# Reading an Interface Through Substitutions: A Minibinder for a DUF6916 Domain

## The starting design and how it sits

The target is a DUF6916 domain-containing protein from Paenibacillus; the sequence used may be one domain of it. The binder is a 70-residue helical minibinder. Structures and outcomes alike are computed by a prediction model, not measured, and real binding may differ.

Target sequence: MNSYSEAVLLQESSFQLPTSLGEPLILKVKEVKDKGSNDMIEQFSLLLEGPLNVPIQQGLYELLHEKLGSVQWLLVPIARGTEGFVYEVVFNLLKSTQ

Starting design: QSVKEAFAEAVLKRYGKDSPEIRELVEKLVEGYMELTAKQFDDDFDPDSPEGQRIVDALLQSVIQELAQQ

In silico complex, binder last:
């Protein structure tokens, strides 16, 4: 994942969080938020929705995606919606000019 | 030691590798993050605190992603 524009293309796609005891947890991309930039970094976030029956605690997890493959992202629970728990993944990407 | 240096060392320790290239990457990420968030960390902001660890984990994510793309 190299940019906000690339992240927007992930809208409505799903990630799998492997579990040791059953089916992987499915996390769906519900929103992509631009959080601003400066000369050094670009910041944006993904909001992921996961199942209410398995709350995920804050942590750095390996997630699997059909197009991205394996990624290691920090999930931060930020809300409980009516259809699922909402997690935020915040990205801080260095700009190519350094 | 500055707060920026303390966070850079915490990220490097968590990543487990330290080279001139990795250290430069981490230092740039810490600096850019702290400037963008518009929050100035106090001299006593501790990377080992709960809020500090969240920031360290987020920057570690960025290091892992940057190095995976090289």
């Amino acid at each position: 994942m190299n940019s906000y524009s690339e992240a927007v293309l992930l809208q409505e796609s799903s990630f799998q969080l492997p579990t040791s005891l059953g089916e992987p947890l499915i996390l769906k991309v519900k929103e992509v938020k631009d959080k601003g930039s400066n000369d050094m970094i670009e910041q944006f976030s993904l909001l992921l929705e996961g199942p209410l029956n398995v709350p995920i605690q804050q942590g750095l997890y390996e997630l699997l995606h059909e197009k991205l493959g394996s990624v290691q992202w920090l999930l931060v629970p930020i809300a409980r919606g009516t259809e699922g728990f909402v997690y935020e993944v915040v990205f801080n990407l260095l700009k190519s000019t350094q | 030691q500055s707060v920026k240096e303390a966070f850079a060392e915490a990220v490097l320790k968590r990543y487990g590798k330290d080279s001139p290239e990795i250290r430069e990457l981490v230092e740039k990420l810490v600096e850019g993050y702290m400037e963008l968030t518009a929050k100035q960390f106090d001299d006593d902001f501790d990377p080992d605190s709960p809020e500090g660890q969240r920031i360290v984990d987020a920057l570690l994510q960025s290091v892992i992603q940057e190095l995976a793309q090289q």

Two binder helices meet the target. On helix 2, Leu25, Lys28 and Leu29 rest against the target's Leu94, Glu31 lies on Met40, and the backbone of Gly32 hydrogen-bonds to Asn38. Leu36 packs among Gly36, Ser37, Asn38, Ile41 and Gln43. On helix 3, Asp57 packs on Leu74 and Gln61 on Trp73. The Gln61 side chain also hydrogen-bonds to the backbone of Leu74 and Val90, as Ser62 does to the backbone of Asn92 and Gln65 to that of Met1. Gln69 hydrogen-bonds to Asn2.

## K28D and L29Y

Two neighbors on helix 2 change together: K28D and L29Y. Both old side chains pack on the target's Leu94. The binder is changed by a charge reversal and a bulkier aromatic ring, and what is predicted to follow for binding is severe impairment. The starting design stays the best.

The model does not settle on a placement for the new side chains, so their contacts cannot be read. One possible reason is that tyrosine, larger than leucine and carrying a hydroxyl, suits the nonpolar Leu94 less well, but the pair cannot be separated.

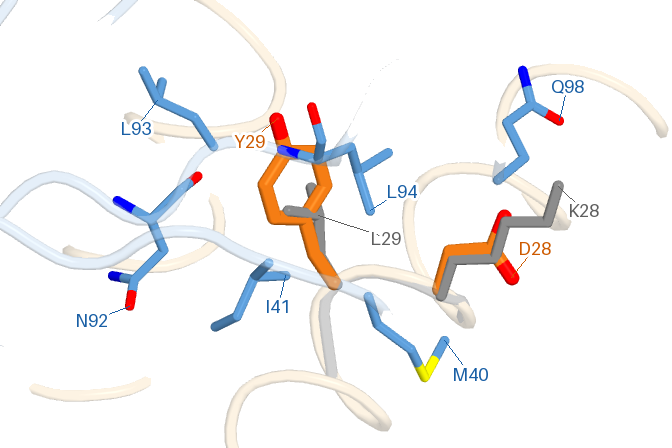
Binder substitutions K28D and L29Y near target residues Met40, Asn92 and Leu94, with old side chains gray, new ones orange and target residues blue; the variant is laid onto the earlier design's pose. Only one of the repeated predictions is pictured each time, with dashes for its possible hydrogen bonds; the discussion ignores those that don't recur across predictions.

## G32I and E66P

Gly32, on helix 2, offers its backbone to the target's Asn38. Glu66, on helix 3, lies only at the edge of Leu94. The substitutions are G32I and E66P. The binder carrying both should, by prediction, bind the target far less avidly than the best design so far, which is kept.

Neither new residue is placed with confidence. Proline is a well-known helix breaker, which may contribute, though isoleucine at 32 could be equally to blame.

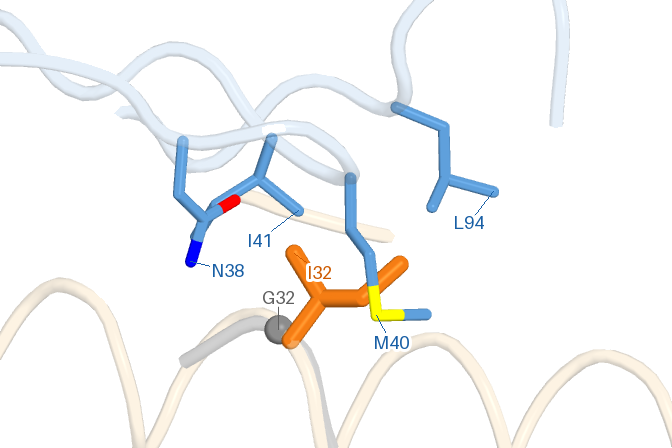
Binder substitution G32I beside target residues Asn38, Met40, Ile41 and Leu94, laid onto the earlier design's pose.

## G32I and R54H

G32I appears again, now with R54H. Arg54, on helix 3, has only slight contact with the target's Gln58, Leu74 and Val76. Computed scoring of this pair places it far below the best design so far, and neither substitution is kept.

The contacts of Ile32 and His54 remain unresolved. Glycine has no side chain, so isoleucine probably adds bulk where the helix runs close to Asn38.

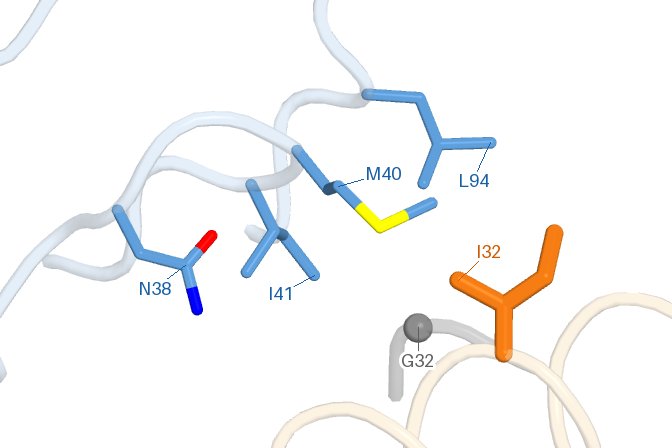
Binder substitution G32I, here from the design that also carries R54H, near target residues Asn38, Met40, Ile41 and Leu94.

## K28H, L29M, G32E and E35R

Four helix 2 residues change: K28H, L29M, G32E and E35R. Lys28 and Leu29 pack on the target's Leu94, Gly32 makes its backbone hydrogen bond to Asn38, and Glu35 lightly touches Asn38 and Met40. Applied to this binder, the set yields what is modelled as a much looser binder of the target. The starting design remains the reference.

No reliable contacts emerge for the four new residues. A long charged side chain in place of glycine may crowd the contact at 32, but three other changes accompany it.

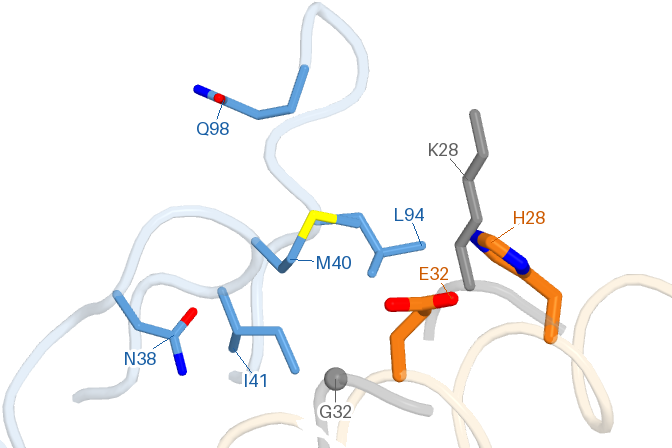
Binder substitutions K28H and G32E facing target residues Asn38, Met40, Ile41, Leu94 and Gln98.

## L29Y and E35D

L29Y returns, paired with E35D, which keeps the negative charge but shortens the side chain. Leu29 packs on the target's Leu94; Glu35 skims Asn38 and Met40. The double variant is one to drop: it is predicted to bind the target far worse.

Again the model commits to no pose for the new side chains. The tyrosine's size and hydroxyl may be a poor match for Leu94, though E35D could share the blame.

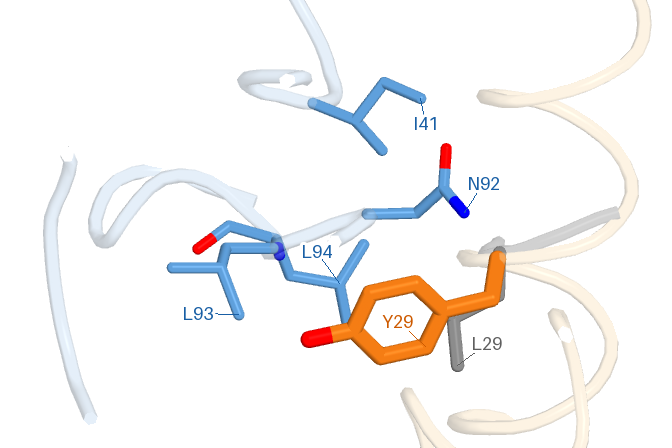
Binder substitution L29Y near target residues Ile41, Asn92, Leu93 and Leu94, laid onto the earlier design's pose.

## Q1M and Q61N

Gln1, in the binder's leading loop, has no steady contact with the target. Gln61, on helix 3, packs on Trp73 and hydrogen-bonds through its side chain to the backbone of Leu74 and Val90. The substitutions are Q1M and Q61N. In terms of predicted binding, the pair is a clear step backward, and the starting design is retained.

The new contacts are uncertain. Asparagine has the same amide as glutamine on a shorter side chain, so it may reach the target less well.

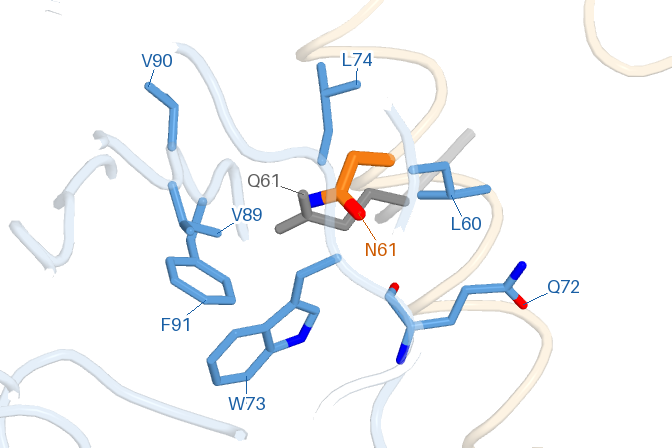
Binder substitution Q61N among target residues Leu60, Gln72, Trp73, Leu74, Val89, Val90 and Phe91.

## K28E and Q61F

Here the substitutions are K28E, which reverses the charge beside the target's Leu94, and Q61F, which replaces the amide side chain on Trp73 with an aromatic ring. What the model expects for binding is enhancement. Both substitutions carry forward.

Glu28 packs on Met40 and Leu94. Phe61 gives up glutamine's hydrogen bonds but packs on Trp73, Leu74, Val89 and Phe91, and a large nonpolar ring plausibly suits that greasy patch. Nearby, Ser62 now hydrogen-bonds to Asn92 itself instead of its backbone, and Glu66 packs on Leu94. The gain belongs to the pair, since neither change is tested alone.

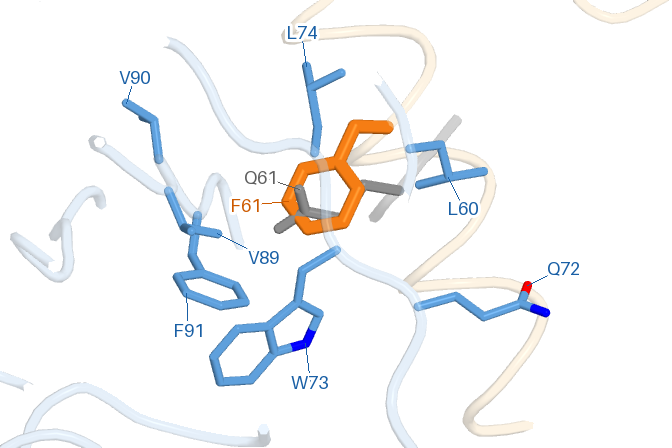
Binder substitution Q61F among target residues Leu60, Trp73, Leu74, Val89, Val90 and Phe91.

## G32Y and D57Y

G32Y places a large ring where the glycine backbone bonds to the target's Asn38. D57Y replaces an aspartate on helix 3 that hydrogen-bonds to Gln58. The binder with both tyrosines should, by prediction, bind far less avidly than the best design so far, which still carries Glu28 and Phe61.

Neither tyrosine receives a dependable placement. Bulk at position 32 is again a likely problem, while the loss of aspartate's charge at 57 may also matter.

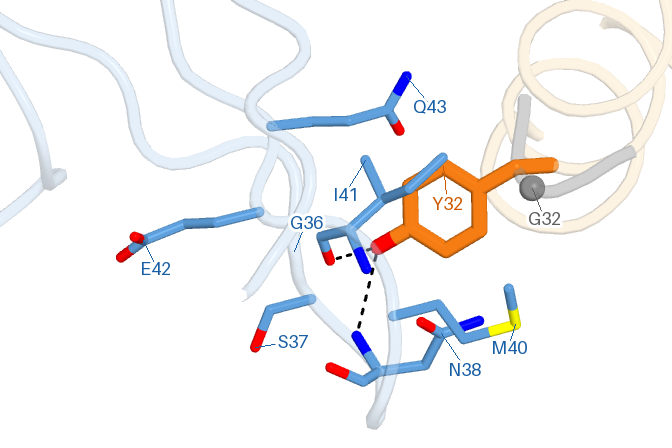
Binder substitution G32Y near target residues Gly36, Ser37, Asn38, Met40, Ile41 and Gln43.

## E28Q, L29M, L36M and Q65K

Four contact residues change: E28Q, L29M, L36M and Q65K. Glu28 packs on the target's Met40 and Leu94, Leu29 on Leu94, and Leu36 on Gly36, Ser37, Ile41 and Gln43. The Gln65 side chain hydrogen-bonds to the backbone of Gln72. Computed scoring against the target places the set far below the best design so far, so all four are set aside.

The model gives no trustworthy contacts for the replacements. Methionine is nonpolar like leucine but more flexible, which may weaken the packing; the other changes leave this unproven.

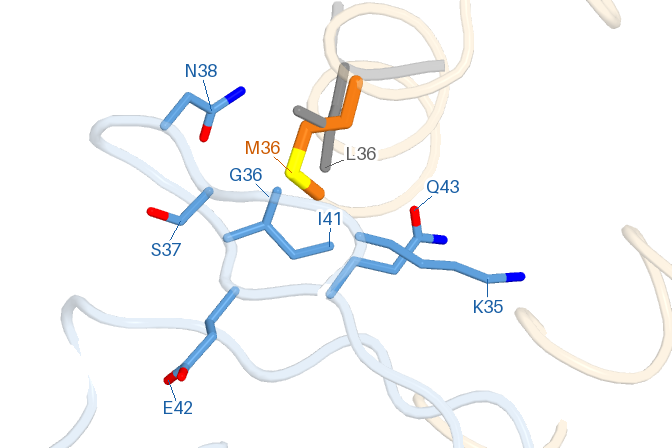
Binder substitution L36M among target residues Lys35, Gly36, Ser37, Asn38, Ile41 and Gln43.

## L25T and A58I

L25T trims a leucine that packs on the target's Leu94. A58I enlarges a small helix 3 residue that only brushes Leu74 and Asn92. Applied to this binder, the two yield a much tighter predicted binder of the target, and both are carried forward.

Thr25 keeps only a faint touch on Leu94, while Ile58 packs on Val90. The added nonpolar contact at 58 is a reasonable explanation, though the pair is not separated.

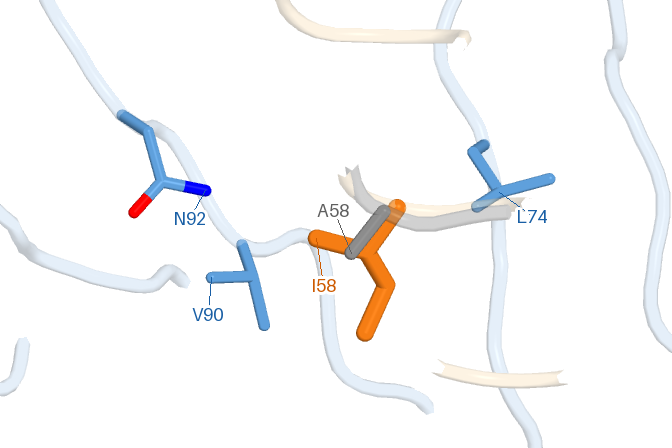
Binder substitution A58I near target residues Leu74, Val90 and Asn92.

## T37N, Q40E, F45I and V63A

These substitutions lie mostly off the interface. Thr37, in a loop, grazes the target's Gln43; Gln40 and Phe45, also in the loop, and Val63, on helix 3, have no steady contact. They become T37N, Q40E, F45I and V63A. The fourfold variant is a keeper, predicted to bind the target better, and all four changes join the best design so far.

Asn37 still only grazes Gln43, the other three still touch nothing steadily, and Leu36 even loses its packing on Asn38. The contacts do not explain the gain.

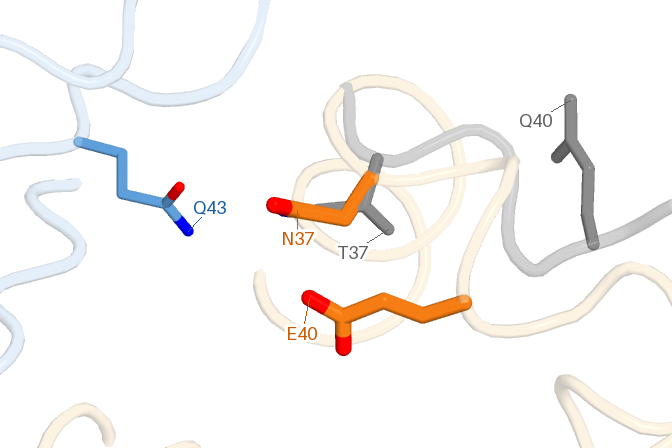
Binder substitutions T37N and Q40E, with target residue Gln43.

## R54K, F61V, S62N and Q70V

Arg54 packs on the target's Val76. Phe61 packs on Leu60, Trp73, Leu74, Val89 and Phe91, Ser62 hydrogen-bonds to Asn92, and Gln70 lightly meets Thr97. The substitutions are R54K, F61V, S62N and Q70V. In terms of predicted binding, the set is a large step backward, and none is kept.

The replacements have no settled contacts. Valine is smaller than phenylalanine and lacks its ring, so it probably fills the patch around Trp73 less well, but three other changes cloud the result.

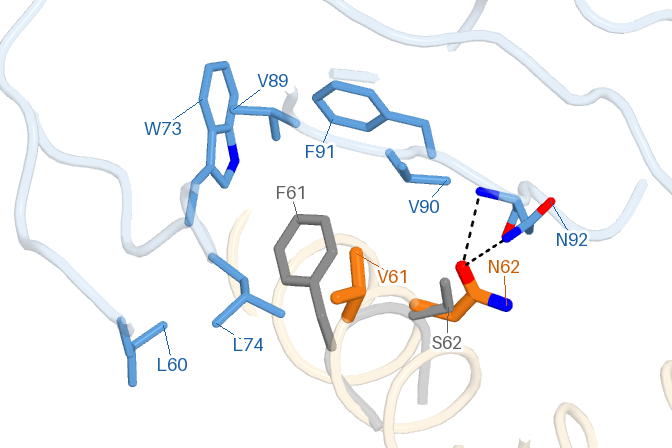
Binder substitutions F61V and S62N among target residues Leu60, Trp73, Leu74, Val89, Phe91 and Asn92.

## Y15M and D46S

Tyr15, on helix 1, and Asp46, in a loop, have no steady contact with the target. They change to Y15M and D46S. What is predicted for binding is no net effect, and the best design so far stands without them.

Met15 and Ser46 make no steady contact either. Phe61 loses its packing on Leu60, with little apparent cost.

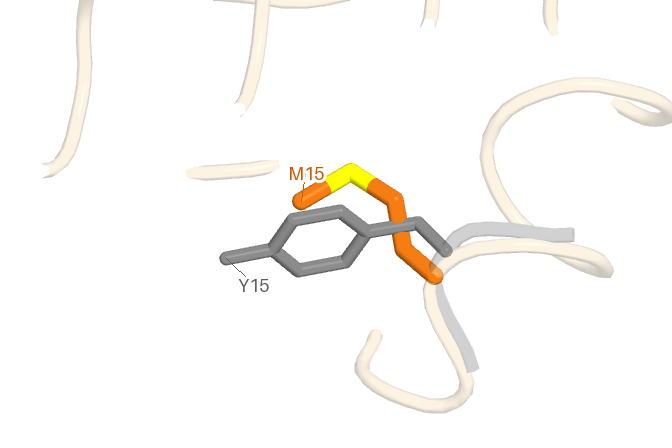
Binder substitution Y15M, with no target residue close enough to be drawn.

## T25I, E35V, R54L and S62G

T25I enlarges a residue that just reaches the target's Leu94. E35V removes a charge near Asn38 and Met40, R54L removes one packed on Val76, and S62G deletes the side chain that hydrogen-bonds to Asn92. The binder with all four should, by prediction, bind the target far less avidly than the best design so far, which is unchanged.

This time the contacts are readable. Ile25 gains nothing firm, Val35 only brushes Asn38, and Leu54 still packs on Val76. Gly62 merely skirts Asn92, and Asp57 no longer packs on Leu74. Losing serine's hydroxyl is a likely contributor, not a proven cause.

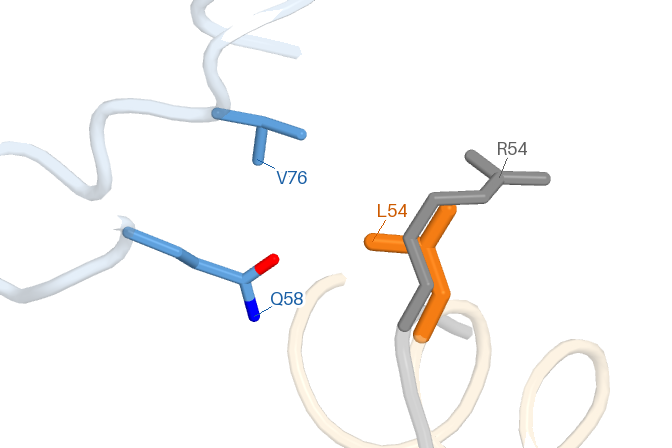
Binder substitution R54L near target residues Gln58 and Val76.

## I22V and D46S

D46S recurs, this time with I22V, a slight trimming on helix 2. Neither old residue has steady contact with the target. Computed scoring places the pair level with the best design so far, and neither substitution is adopted.

Val22 and Ser46 also stay clear of the target. Phe61 again loses its packing on Leu60. Changes this mild and this remote would be expected to matter little.

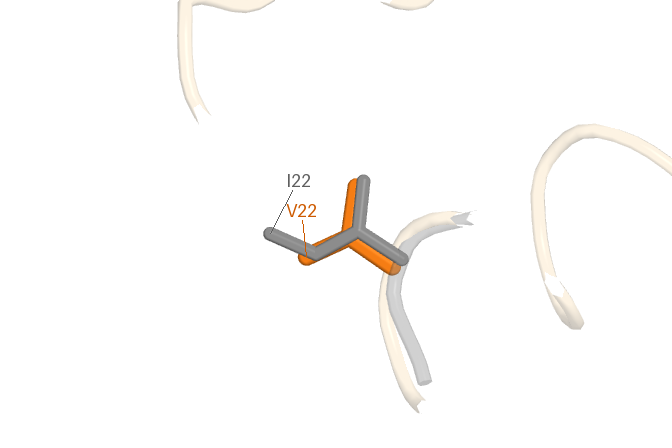
Binder substitution I22V, with no target residue close enough to be drawn.

## Y33W and E35L

Tyr33, on helix 2, packs on the target's Asn92, and Glu35 lightly touches Asn38 and Met40. Y33W brings a larger aromatic ring; E35L swaps a charge for a nonpolar side chain. Applied to this binder, they yield a much looser predicted binder, and the best design so far is retained.

Trp33 spreads into faint contacts with Ile41, Gln43 and Asn92, Leu35 touches what Glu35 did, and Asp57 loses its packing on Leu74. Tryptophan may simply be too large here, though E35L is not excluded.

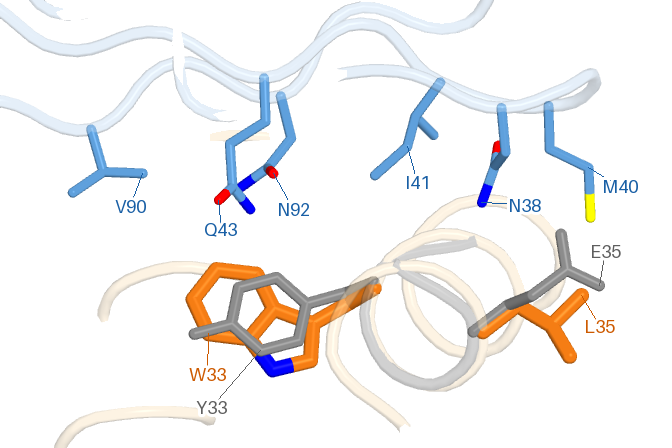
Binder substitutions Y33W and E35L near target residues Asn38, Met40, Ile41, Gln43 and Asn92.

## D57E and E66Q

Asp57 hydrogen-bonds to the target's Gln58 and packs on Leu74. Glu66 packs on Leu94 and hydrogen-bonds to its backbone and to Thr97. D57E lengthens one acid; E66Q neutralizes the other. The double variant is one to drop, predicted to bind the target worse.

Glu57 keeps its hydrogen bond but loses the packing. Gln66 keeps its packing but loses both hydrogen bonds, perhaps because it lacks glutamate's charge. Contacts of Glu28 with Ser96, Arg54 with Val76 and Phe61 with Leu60 also disappear, so the loss has no single clear source.

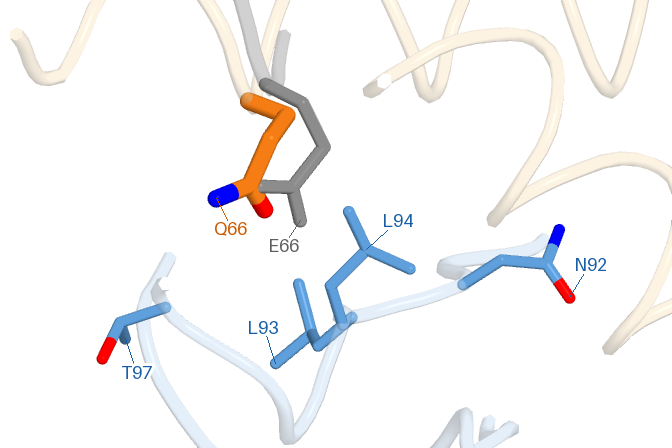
Binder substitution E66Q near target residues Asn92, Leu93, Leu94 and Thr97.

## The final design

The overall best is the design carrying K28E, Q61F, L25T, A58I, T37N, Q40E, F45I and V63A. It is predicted to bind far better than the starting design, with a confidently modelled interface.

Final sequence: QSVKEAFAEAVLKRYGKDSPEIRETVEELVEGYMELNAKEFDDDIDPDSPEGQRIVDILLFSAIQELAQQ

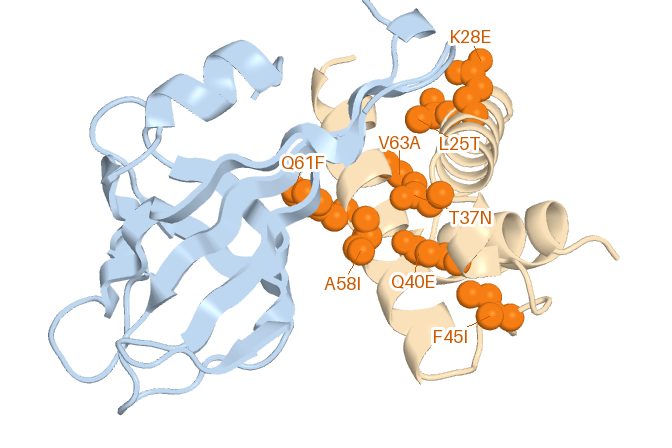
The whole final complex, target pale blue and binder pale orange, with side chains that differ from the starting design as orange spheres.

## What this target wants from a binder

The predictions favor a nonpolar core on helix 3. Position 61 appears to want a large aromatic side chain against the target's Trp73, Leu74, Val89 and Phe91; the designs with asparagine or valine there fare worse. Isoleucine at 58 adds packing on Val90. Both gains came with partner substitutions, so the credit stays shared.

On helix 2, the predictions favor keeping glycine at 32, where the backbone meets Asn38. Isoleucine, glutamate and tyrosine all appear in much weaker designs, always with companions. Leucine looks preferable at 29, beside Leu94, since tyrosine and methionine each fail twice in combination. Leucine at 36 and tyrosine at 33 also seem worth keeping, on thinner evidence.

Around this core, polar side chains supply hydrogen bonds: Glu28 to Ser96, Asp57 to Gln58, Ser62 to Asn92, Gln65 to the backbone of Gln72, and Glu66 to Thr97 and the backbone of Leu94. Every design that alters 57, 62, 65 or 66 is predicted to be weaker, though never through that change alone. Glu35 follows the same pattern despite its slight contacts.

What to avoid, then, is bulk at 32, a small side chain at 61, and casual replacement of the polar residues at the rim. Positions 15, 22 and 46, away from the target, tolerate mild change. Yet the gain from T37N, Q40E, F45I and V63A is a reminder that contacts do not account for everything.